Substitutions in a minibinder against an HPt domain-containing protein

The starting design is a 64-residue minibinder with two helices joined by a loop. Modelling finds no reliable placement for it on its target, an HPt domain-containing protein from Paracoccaceae. All structures and binding effects here come from computation, not measurement.

Target sequence: MAQVSRLRCDEAMALDPARLVVLYAELGQDAAERVISAAMEDLAGHLNMLEDAATIGHRTRLRRTIAEICVLAEQVGLTSMVRVARHLAQCVEQDDPIAQSAVMARLGRIAERSLTEVWDLGDLSS

Starting binder sequence: SQRVKNAYEELKGLYRKVERTVEEAGGHPTPKQERQLRLLAALIAAAEEYIPVLEEEERRAANN

1. A to V at position 47, in the binder's second helix, ranks lower than the start, which remains the baseline. Neither design has a dependable position on the target, so contacts cannot explain the drop.

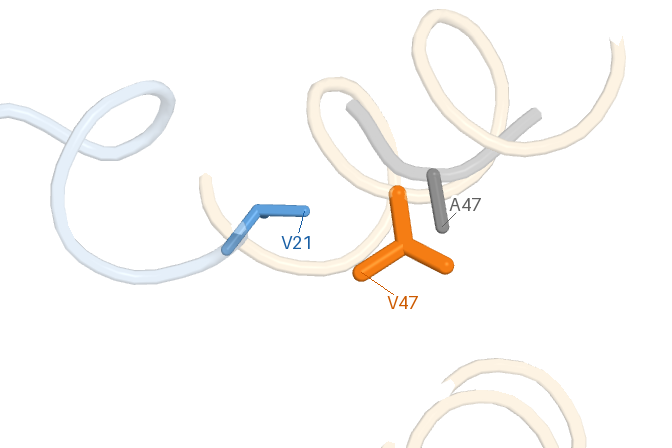
A to V at position 47 near target V21, with the old side chain gray, the new one orange and the target blue. Each close-up shows one of several predicted models, with close polar atoms joined by dashes; the discussion ignores those that don't recur across predictions.

2. R to H at position 35 and L to I at position 43, both in the second helix, are together predicted to be harmful and are dropped. The binder's placement is still uncertain, leaving the cause open.

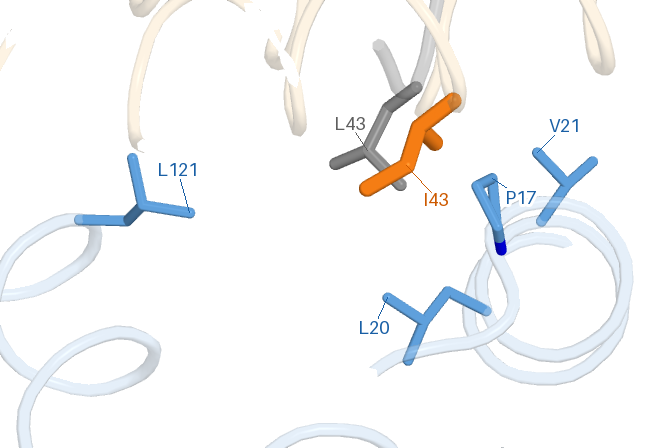
L to I at position 43, with target P17, L20, V21 and L121.

3. E to I at position 10 ranks higher and becomes the baseline. The binder now settles on the target, with I10 in its first helix resting against target Q29. An uncharged side chain may be easier to bury there than a carboxylate.

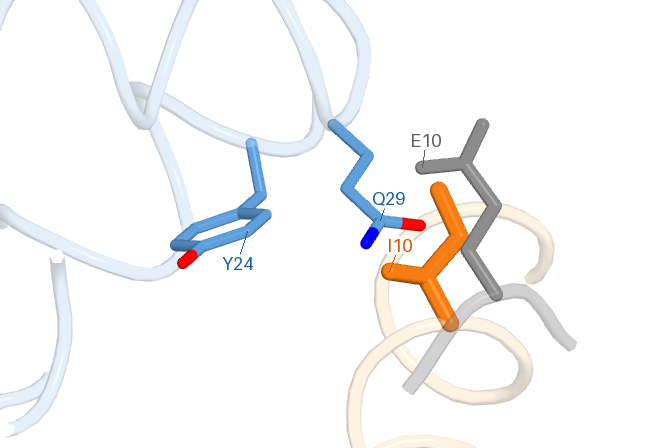
E to I at position 10, with target Y24 and Q29.

4. This variant combines L to F at position 14, R to K at position 35 and A to P at position 46. It ranks far lower and is discarded. In the baseline, L14 touches target L124, R35 meets target T116 and D120, and A46 lies against target P17. The variant loses its defined placement. Proline may disrupt the second helix, though its effect is not isolated.

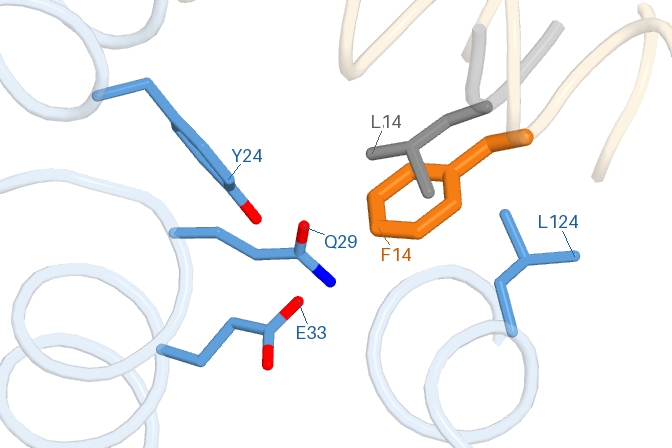
L to F at position 14, with target Y24, Q29, E33 and L124.

5. For L to F at position 11 with L to Y at position 14, the predicted effect is strongly positive, and both are kept. F11 retains leucine's contact with target Y24 and also reaches V21. Y14 keeps target L124, adds L121 and S125, and hydrogen-bonds to Q29 and E33. The larger rings probably fill the space beside the first helix better, though the credit cannot be divided. On the second helix, L39 and Y50 gain target M13 and A18, while L40 and L43 lose target L121 and V21.

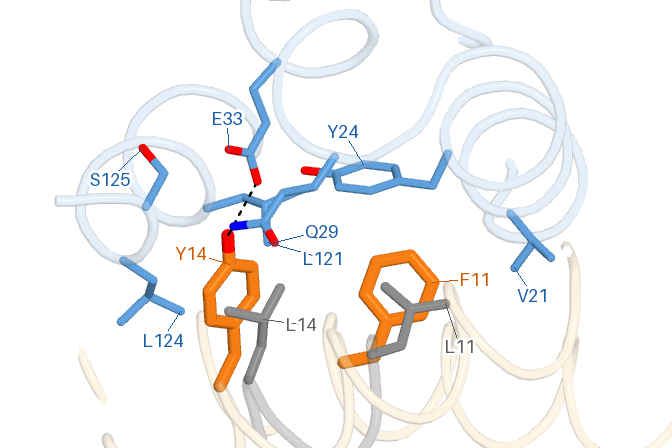
L to F at position 11 and L to Y at position 14, with target V21, Y24, Q29, E33 and L124.

6. H to R at position 28 with Y to R at position 50 ranks far lower, so the baseline stands. Loop residue H28 has no lasting target contact, while Y50 leans on target A18. The variant cannot be placed reliably, and these contacts do not show which substitution is responsible.

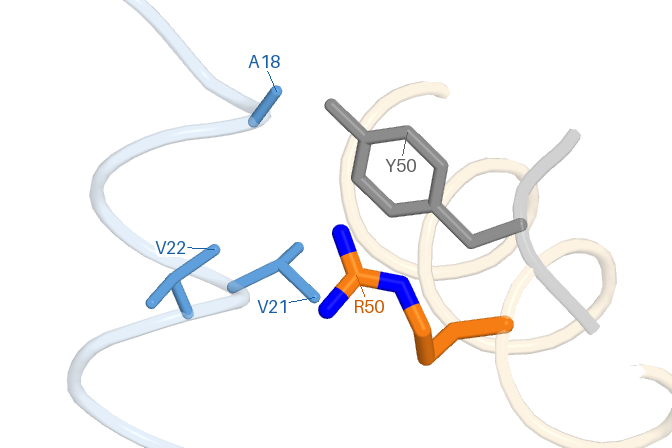
Y to R at position 50, with target A18, V21 and V22.

7. K to R at position 32 is predicted to be harmless but brings no clear gain, and is not adopted. K32, in the second helix, already touches target D120 and D123 and forms a salt bridge with the latter. Arginine bridges both, and binder Q36 gains a hydrogen bond to target D123, while Y50 loses target A18. Extra charge pairing here seems to add little.

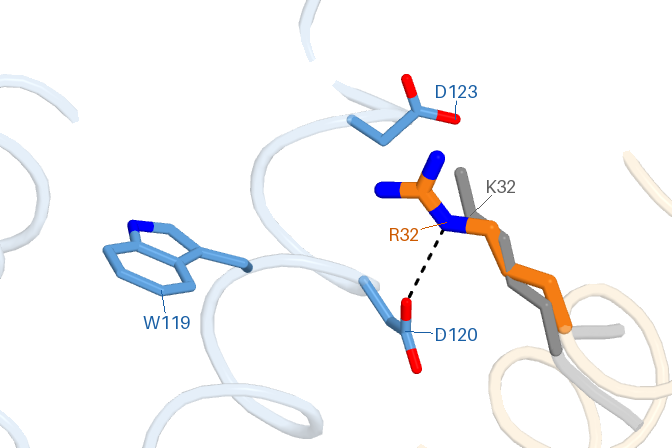
K to R at position 32, with target W119, D120 and D123.

8. E to R at position 34 ranks about level with the baseline, which stays. Neither side chain steadily engages the target, which may explain why reversing the charge matters so little. Further along the second helix, R38 picks up target A12, and Y50 shifts from target A18 to V22.

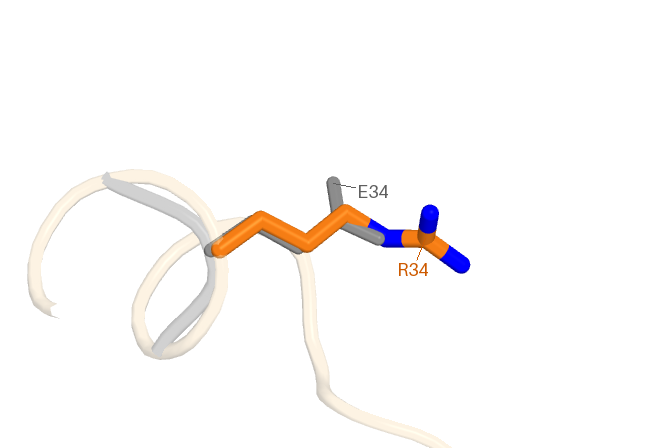
E to R at position 34, with no target residue close enough to draw.

9. R to E at position 3 with L to K at position 40 is predicted to be very harmful, and neither is kept. Position 3 still touches target A25. However, L40 sits against target L124, whereas K40 only grazes D120, L121 and L124. Binder K17 and V18 also lose target L124, and A7 loses target Y24. A charge beside the target's leucines is a plausible cause.

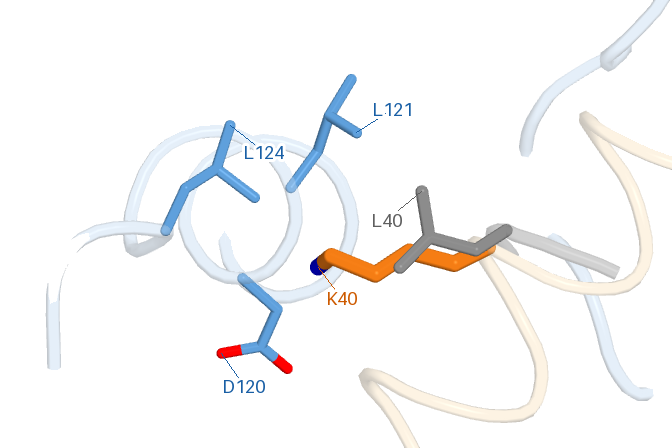
L to K at position 40, with target D120, L121 and L124.

10. With F to W at position 11 and R to K at position 35, the predicted effect is strongly negative, and the baseline holds. F11 fits against target V21 and Y24, while R35 touches target T116 and forms a salt bridge with D120. The variant has no settled placement. Tryptophan may be too bulky, lysine may replace arginine poorly, or both.

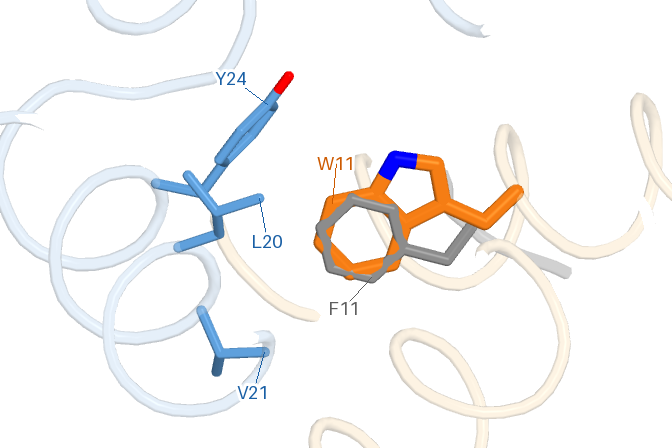
F to W at position 11, with target L20, V21 and Y24.

11. V to I at position 4 with R to T at position 35 ranks far lower and is set aside. I4 makes firmer contact with target A25, and binder L40 regains target L121. The short, neutral T35 touches target E117 in place of T116 and D120. Losing the salt bridge is the likelier cost, though the pair cannot establish that.

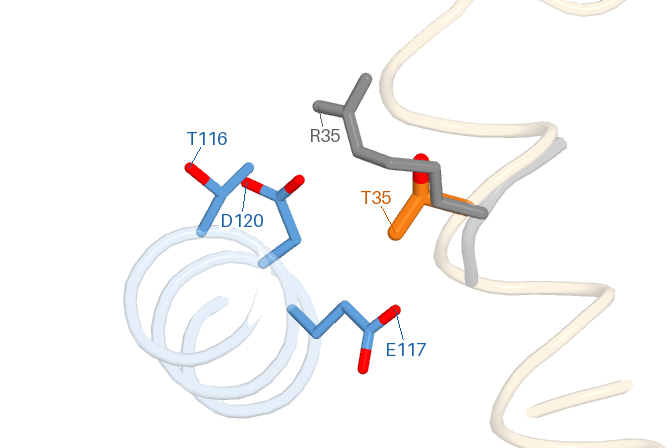
R to T at position 35, with target T116, E117 and D120.

12. Y to R at position 8, A to G at position 41 and Y to R at position 50 are together predicted to be helpful, and all enter the baseline. The contacts do not explain the gain: positions 8 and 41 have no steady partner before or after, R50 gives up target A18, and binder K32 loses target D120. R50 is tolerated here, which casts suspicion on R28 in variant 6.

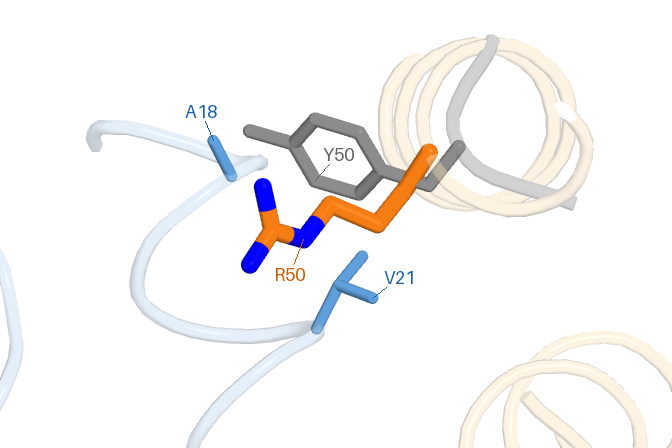
Y to R at position 50, with target A18 and V21.

13. R to V at position 3 with A to D at position 47 ranks far lower and is not carried forward. R3 lies against target A25 and A47 against target V21, but the variant cannot be positioned with confidence. Aspartate would put a charge against a hydrophobic side chain. Since valine also ranks lower at position 47, that site may need a residue both small and nonpolar.

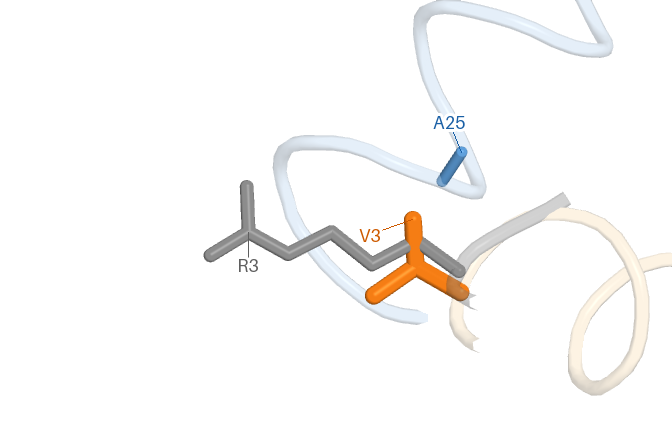
R to V at position 3, with target A25.

14. The predicted effect of R to Y at position 3 with I to N at position 10 is strongly negative, and both are dropped. Y3 touches target A25 and G28, N10 adds a hydrogen bond to target Q29, and V4 settles against target V21 and A25. However, F11 loses target V21, and Y14 loses target E33 and L121. The new hydrogen bond may not repay the loss of isoleucine's nonpolar bulk.

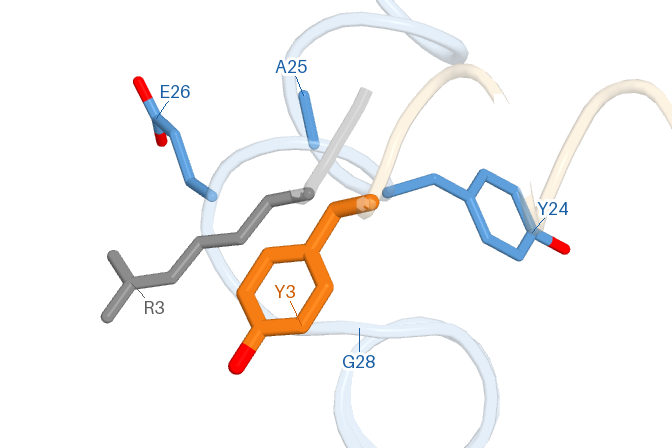
R to Y at position 3, with target Y24, A25, E26 and G28.

15. R to F at position 3, alone, is predicted to be neutral, and the baseline keeps R3. Both side chains rest on target A25, so the positive charge seems dispensable. This suggests, without proving, that the accompanying substitutions drive the losses in variants 9, 13 and 14.

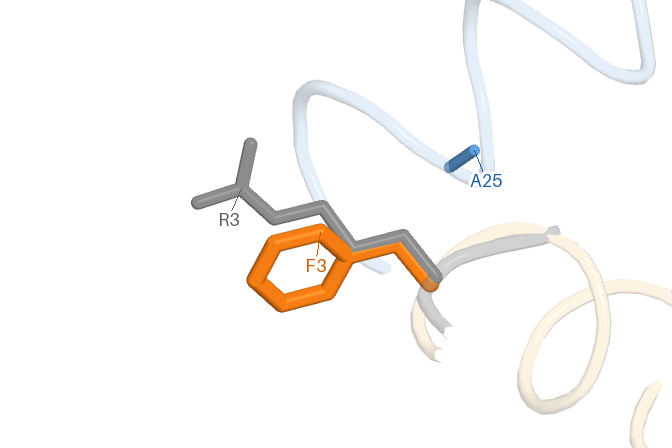
R to F at position 3, with target A25.

16. A to E at position 7 with T to E at position 21 ranks higher, and both first-helix substitutions are kept. A7 touches only target Y24, whereas the longer E7 also reaches A25 and hydrogen-bonds to Q29. Position 21 has no stable partner either way. Meanwhile, F11 loses target V21, and Y14 loses its hydrogen bonds to target Q29 and E33. E7 is the more visible explanation, but E21 may contribute.

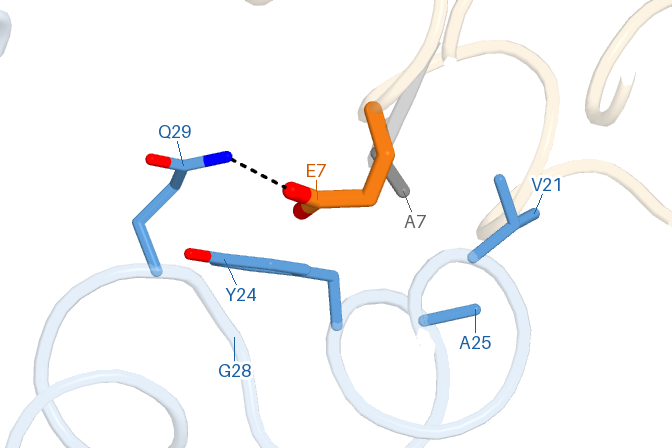
A to E at position 7, with target Y24, A25 and Q29.

Variant 16 is the best design overall, ranking far higher than the start, with a confidently predicted interface. It carries E7, R8, I10, F11, Y14, E21, G41 and R50.

Final binder sequence: SQRVKNEREIFKGYYRKVEREVEEAGGHPTPKQERQLRLLGALIAAAEERIPVLEEEERRAANN

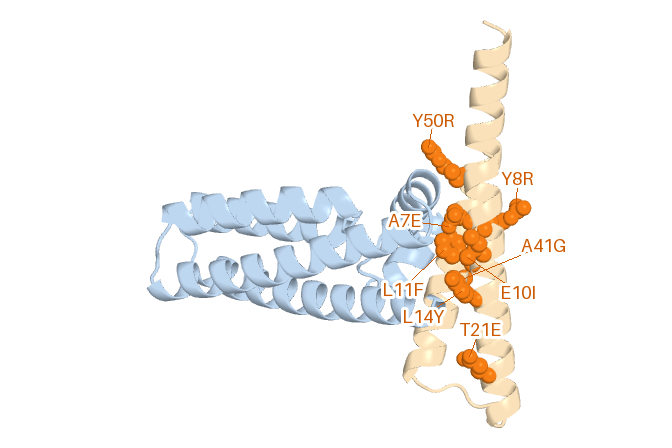
The final complex, with the target pale blue, the binder pale orange and side chains that differ from the start as orange spheres.

On the binder's first helix, the predictions favor nonpolar I10 against target Q29, the only gain traced to a single substitution. They also favor an aromatic pair, F11 against target Y24 and Y14 against target L124 and S125. Position 7 appears to suit a longer side chain that can hydrogen-bond to target Q29, while position 3 accepts arginine or phenylalanine.

On the second helix, they favor a nonpolar face of L39, L40, A42, L43, A46 and A47 over target M13, P17, L20, V21, L121 and L124. Beside it, basic K32 and R35 pair with target D123 and D120, and Q36 hydrogen-bonds to the backbone of target D120.

The predictions argue against valine at position 47. Less certainly, because these come with other substitutions, they also argue against replacing R35, charges at positions 40 and 47, proline at 46, tryptophan at 11, asparagine at 10 and arginine at 28.